# Minibinder substitutions against a bacterial nucleotidyl transferase domain protein

The target was a bacterial polymerase nucleotidyl transferase domain-containing protein.

Target sequence: MTFKKPCDNGPICLFYTMFNKDDILSILKNNSEILRRDYHVQKIGLFGSCARNEQRSGSDVDILVEFDFSIENIFEVKSKLRKYLSEQFGCEVDLCRIKYLKPYAREIVLREAIYAV

Starting binder sequence: PPPLSEEELEEILDLLVREAYFYYKYGIDFEELREELKQNNISIDAFLDRLKKSGIENAEDVIEAVLEFFEQQ

All structures and binding outcomes described here were predicted rather than measured.

## Around target K78 and F75

The first variant changed E to D at binder position 36, where the second helix's glutamate lay against target F75 and formed a salt bridge with K78. Computed binding went down. Aspartate kept both contacts, but three others disappeared, including binder Y23's hydrogen bond to target K78. The shorter side chain may have shifted the fit.

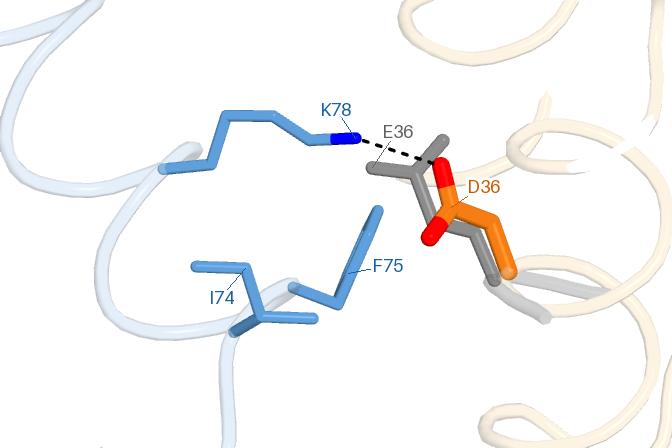
E to D at position 36, with the old side chain gray, the new one orange, and target I74, F75 and K78 blue. These views use one predicted model apiece and draw its polar contacts as dashes; the text counts only contacts that most of the models share.

In the binder's first helix, Y to Q at position 23 replaced the tyrosine that hydrogen-bonded to target K78. This variant ranked lower than the starting design. Glutamine made no lasting target contact, probably because it lacked tyrosine's reach.

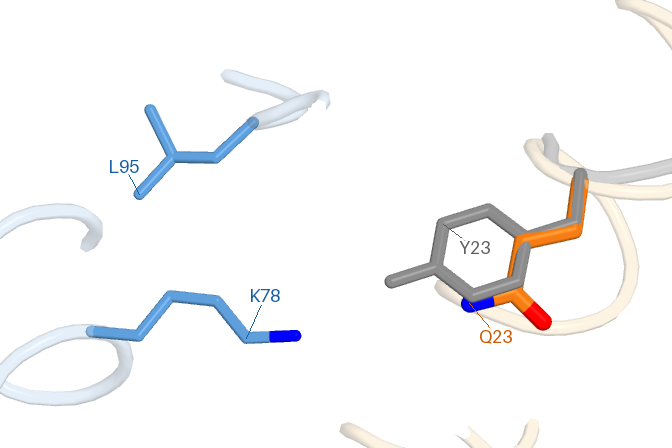
Y to Q at position 23, beside target K78 and L95.

Q to E at position 39 altered a second-helix residue that touched target N73 and hydrogen-bonded to the F75 backbone. The variant was predicted to bind more tightly and became the incumbent, the design on which further substitutions were made. Glutamate hydrogen-bonded to the backbone of target I74, F75 and E76. These residues begin a helix, whose exposed amide groups likely suited a negative charge.

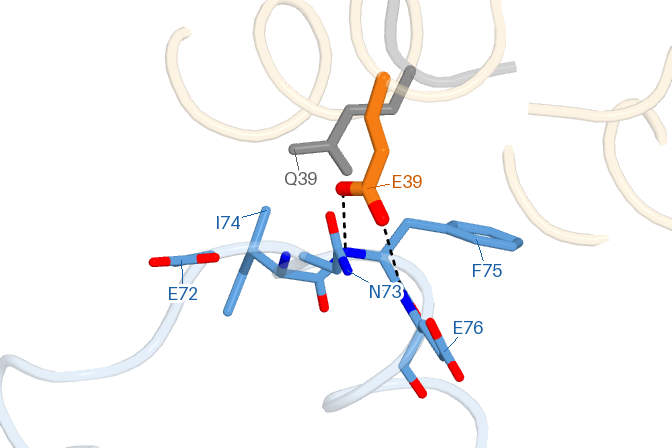
Q to E at position 39, with target E72 through E76.

The next variant combined E to P at position 19 with N to Y at position 40. E19 had paired with target K78, and N40 had rested against target F75. Computed binding fell sharply, and no reliable complex was predicted. Proline may have disrupted the first helix, though the tyrosine could also have contributed.

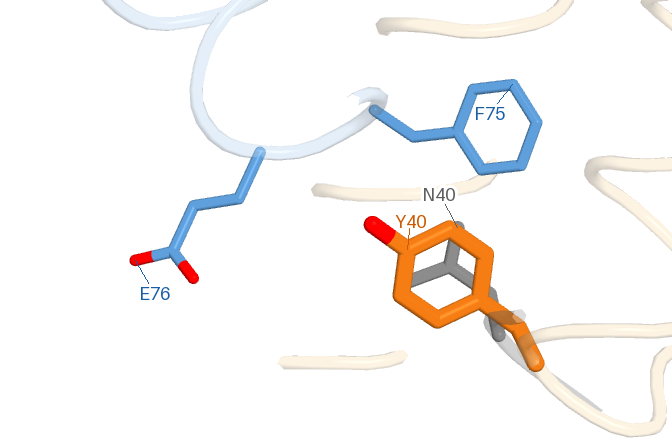
N to Y at position 40, near target F75 and E76.

E to R at position 19 came with I to V at position 28, changing the partner of target K78 and a loop residue beside target C96 and Y100. The pair ranked far lower. The model could not place the binder with confidence; repulsion between arginine and target K78 was a plausible cause, but this variant did not isolate it.

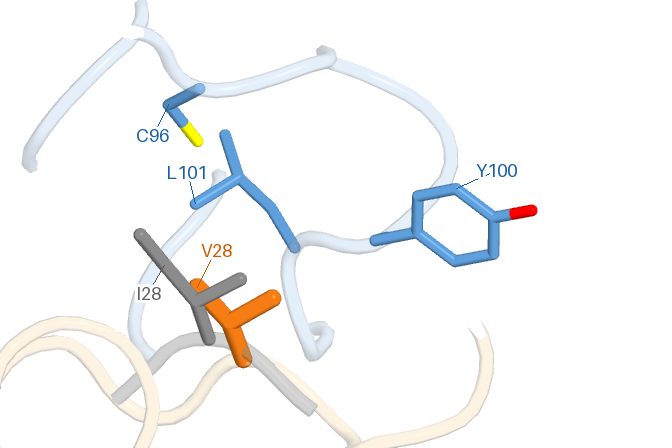
I to V at position 28, with target C96, Y100 and L101.

N to F at position 40 replaced the asparagine touching target F75. Predicted binding was much weaker. Phenylalanine still met that ring, but binder E39 lost its hydrogen bonds to the target's I74 and F75 backbone, suggesting that the added bulk displaced it.

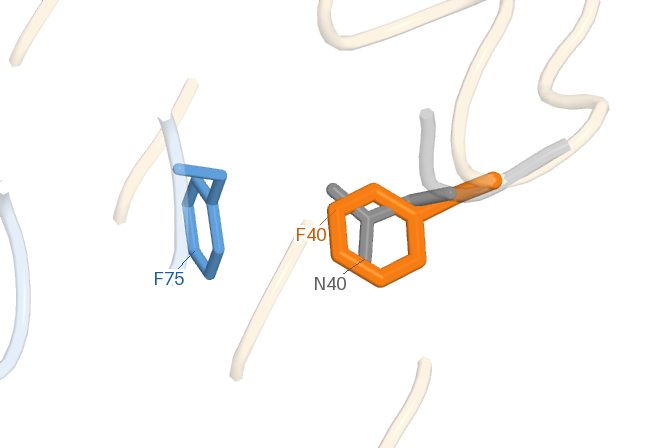
N to F at position 40, beside target F75.

E to A at position 39 removed the carboxylate bonded to the backbone of target I74 through E76. Computed binding dropped steeply. Alanine held no stable contact, supporting the inference that capping this target helix mattered.

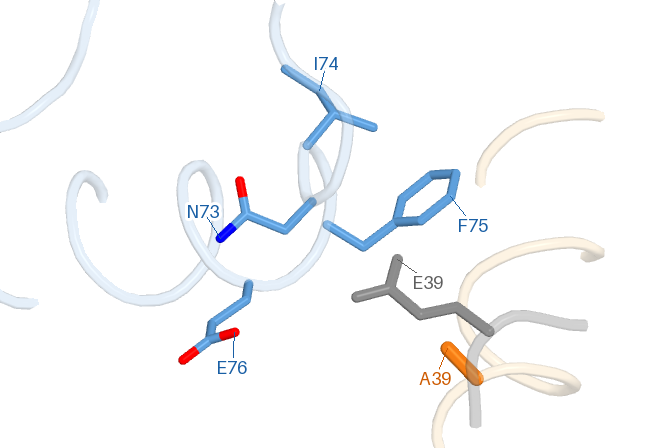
E to A at position 39, with target N73 through E76.

## The target's strands and flanking helices

Two first-helix substitutions came together: L to E at position 15 and Y to V at position 26. L15 had only grazed target F75 and R82, while Y26 had lain against target F47 and hydrogen-bonded to D62. The variant ranked higher and became the incumbent. E15 sat against target F75 and formed a salt bridge with R82, whereas V26 only brushed nearby hydrophobic residues. Closer contact at position 15 may have explained the gain, but neither substitution was tested alone.

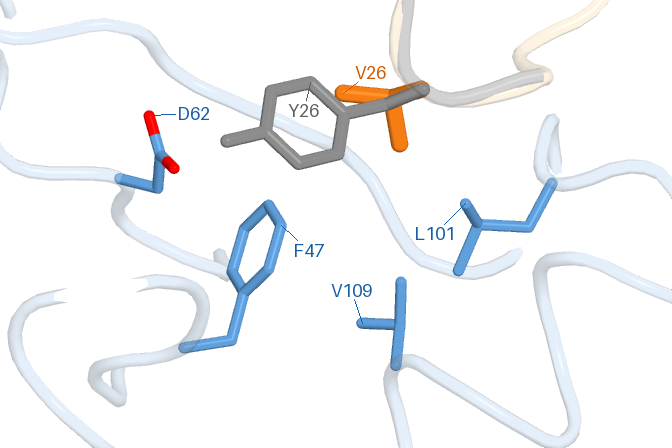
Y to V at position 26, among target F47, D62, L101 and V109.

G to V at position 27 accompanied E to S at position 39. The loop glycine had shared a backbone hydrogen bond with target K102, and the glutamate had capped the target helix. Computed binding went far down, leaving no dependable bound arrangement. Valine may have strained the loop, serine may have been too short, or both.

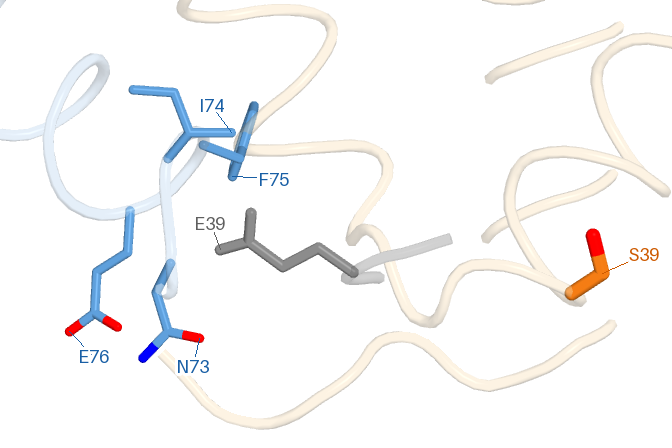
E to S at position 39, overlaid on the earlier design's pose, with target N73 through E76.

E to W at position 32 replaced a second-helix glutamate that touched target Y100 and formed salt bridges with K78 and R97. This variant ranked far below the incumbent. No confident complex emerged, probably because a bulky neutral ring could not stand in for an acid between two positive side chains.

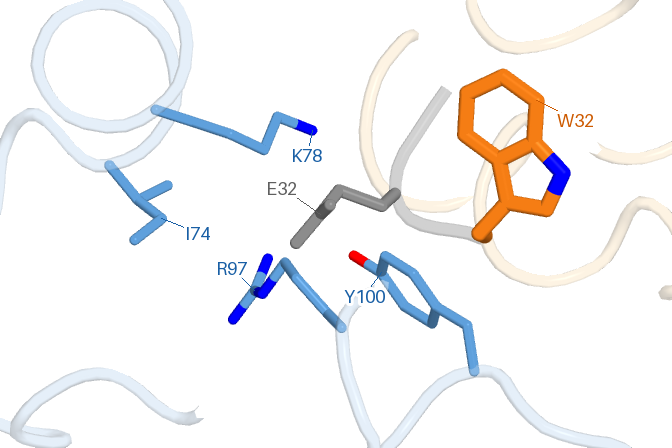
E to W at position 32, with target I74, K78, R97 and Y100.

E to W at position 15 exchanged the glutamate that contacted target F75 and paired with R82. Computed binding was essentially unchanged, and the incumbent kept E15. Tryptophan touched both residues without the salt bridge, so its broad surface may have compensated for the missing charge.

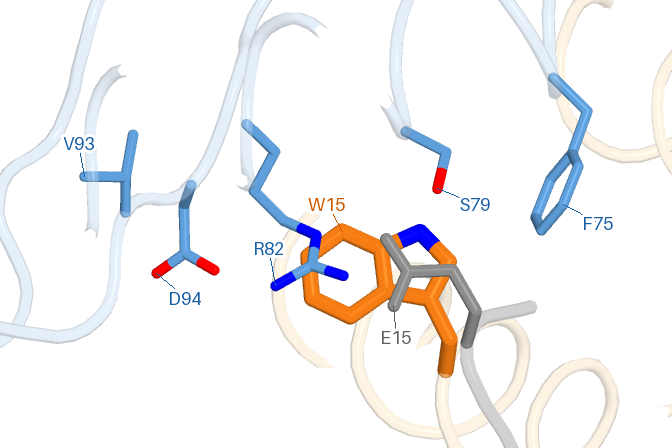
E to W at position 15, near target F75, S79, R82, V93 and D94.

V to I at position 26 was paired with E to R at position 39, altering a light contact near target F47 and the helix cap. The variant was predicted to bind far more weakly, and its placement was uncertain. Arginine likely suited the backbone amides poorly, although isoleucine's effect remained unknown.

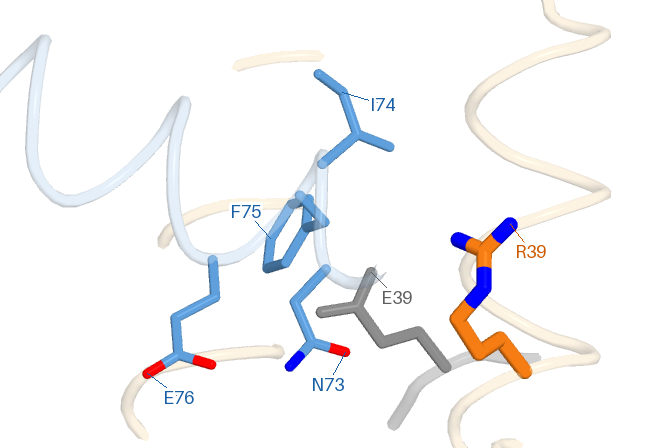
E to R at position 39, with target N73 through E76.

Another variant joined F to S at position 22 with E to L at position 31. F22 had covered target strand residues D94, L95 and C96, and E31 had touched target Y100. It ranked much lower. Leucine retained the Y100 contact, but serine reached only target D94, and binder R18 lost its salt bridge to target D60. Lost aromatic packing was the likelier, though unproven, cause.

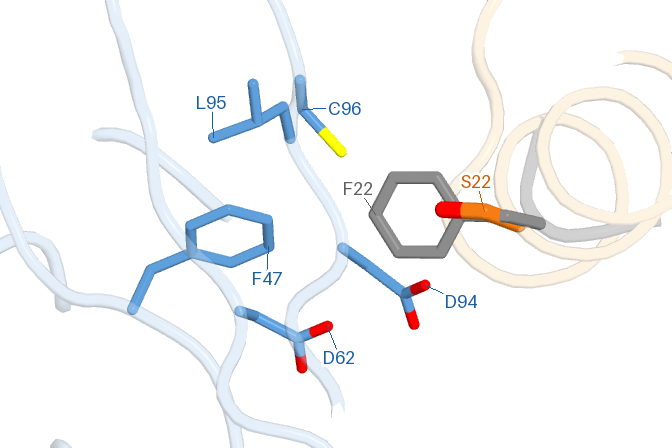
F to S at position 22, with target F47, D62, D94, L95 and C96.

E to T at position 39 put a short polar residue in place of the helix-capping glutamate. A large fall in computed binding followed. Like alanine, threonine made no persistent contact, suggesting that its hydroxyl could not reach the target backbone.

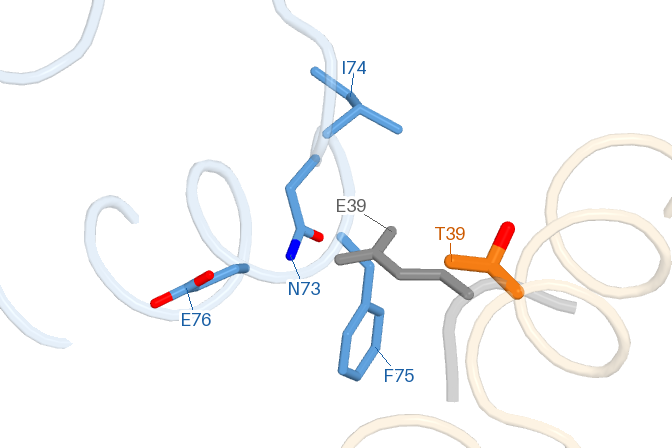
E to T at position 39, with target N73 through E76.

Y to K at position 23 and E to K at position 39 replaced the hydrogen-bond partners of target K78 and the I74 through E76 backbone. The variant ranked far lower, with no trustworthy docking geometry. Both lysines would have faced positive regions, so either could have been repelled.

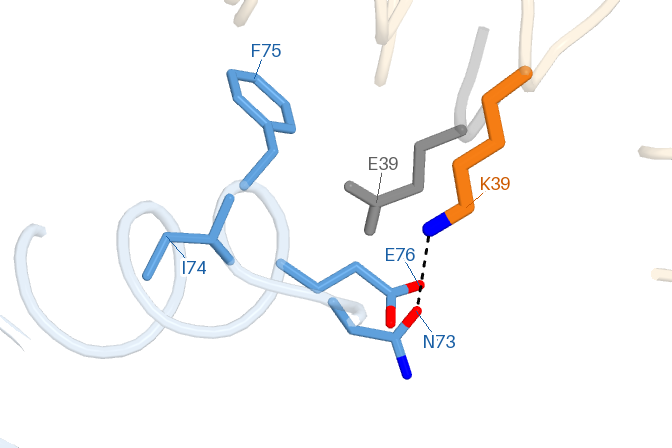
E to K at position 39, with target N73 through E76.

## The binder's loop and adjoining helices

I to V at position 28, now made alone, trimmed the loop residue touching target C96 and Y100. Computed binding went up, and this variant became the incumbent. Valine kept both contacts. Elsewhere, binder E15 gained a hydrogen bond to target S79 and a salt bridge with K83, and binder F22 met target D62. The smaller residue may have let the first helix settle closer. This result also pointed to R19 as the likely problem in the earlier pairing.

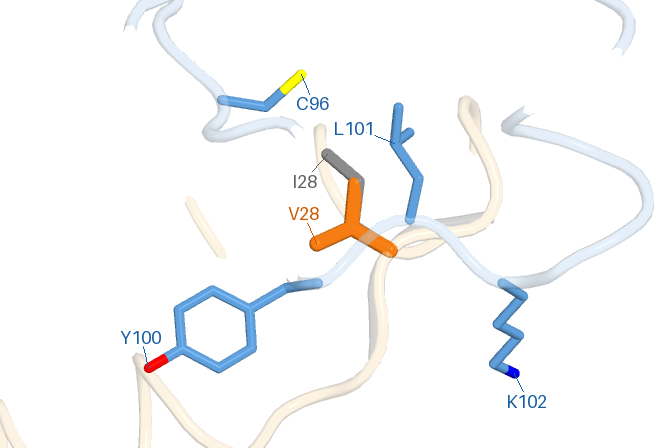
I to V at position 28, with target C96, Y100, L101 and K102.

R to V at position 18 was combined with G to A at position 27. R18 had formed salt bridges with target D60, E92 and D94, and G27 had bonded to the target K102 backbone. The pair was predicted to bind more weakly. Alanine preserved the backbone bond, while valine made no sustained contact, so the lost salt bridges were the more likely explanation.

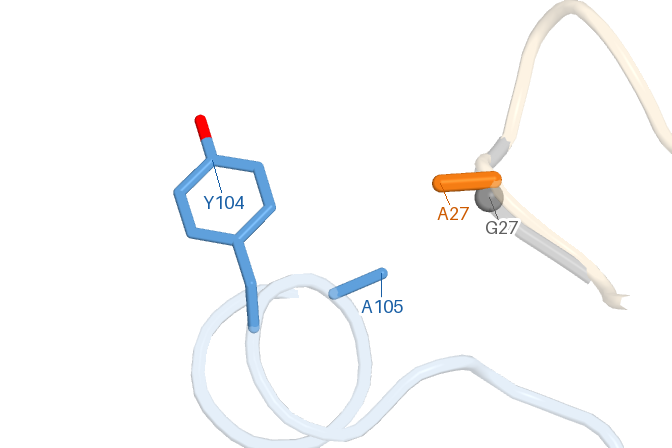
G to A at position 27, near target Y104 and A105.

E to D at position 36 was tried on this incumbent, again shortening the residue that contacted target F75 and K78. It ranked lower. Both contacts survived, but binder E15 lost its bonds to target S79 and K83, and binder F22 left target D62. As before, the shorter acid may have held its partners at the expense of the wider fit.

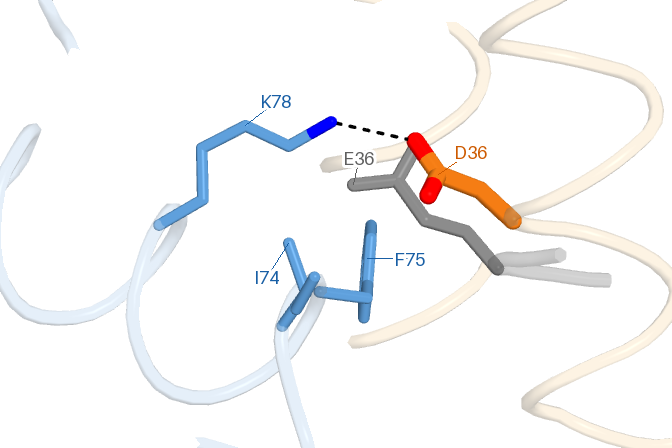
E to D at position 36, with target I74, F75 and K78.

## The whole interface

The best design carried L to E at position 15, Y to V at position 26, I to V at position 28 and Q to E at position 39. It ranked far above the starting design, and its interface was confidently predicted.

Final binder sequence: PPPLSEEELEEILDELVREAYFYYKVGVDFEELREELKENNISIDAFLDRLKKSGIENAEDVIEAVLEFFEQQ

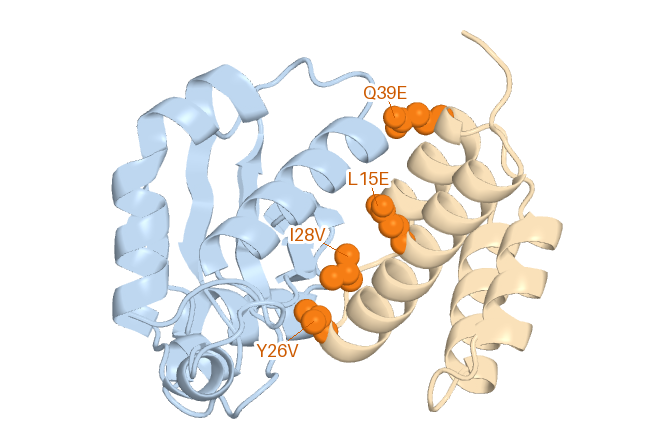
The final complex, with the target pale blue, the binder pale orange and side chains that differ from the start as orange spheres.

The predictions favored glutamate at binder position 39 to cap the target helix beginning at I74, and glutamates at 32, 36 and probably 19 around target K78. Tyrosine at 23 reached the same lysine. Evidence from paired substitutions supported arginine at 18 against the target's acidic patch and phenylalanine at 22 over its D94 to C96 strand. Valine was preferred to isoleucine at 28, position 26 tolerated valine alongside E15, and position 15 accepted either glutamate or tryptophan against target F75 and R82.

The predictions disfavored short neutral residues at 39, a shorter acid at 36, glutamine at 23 and bulky aromatics at 32 or 40. Positive charges at 19, 23 or 39 and proline at 19 also appeared best avoided, although each was tested only alongside another substitution.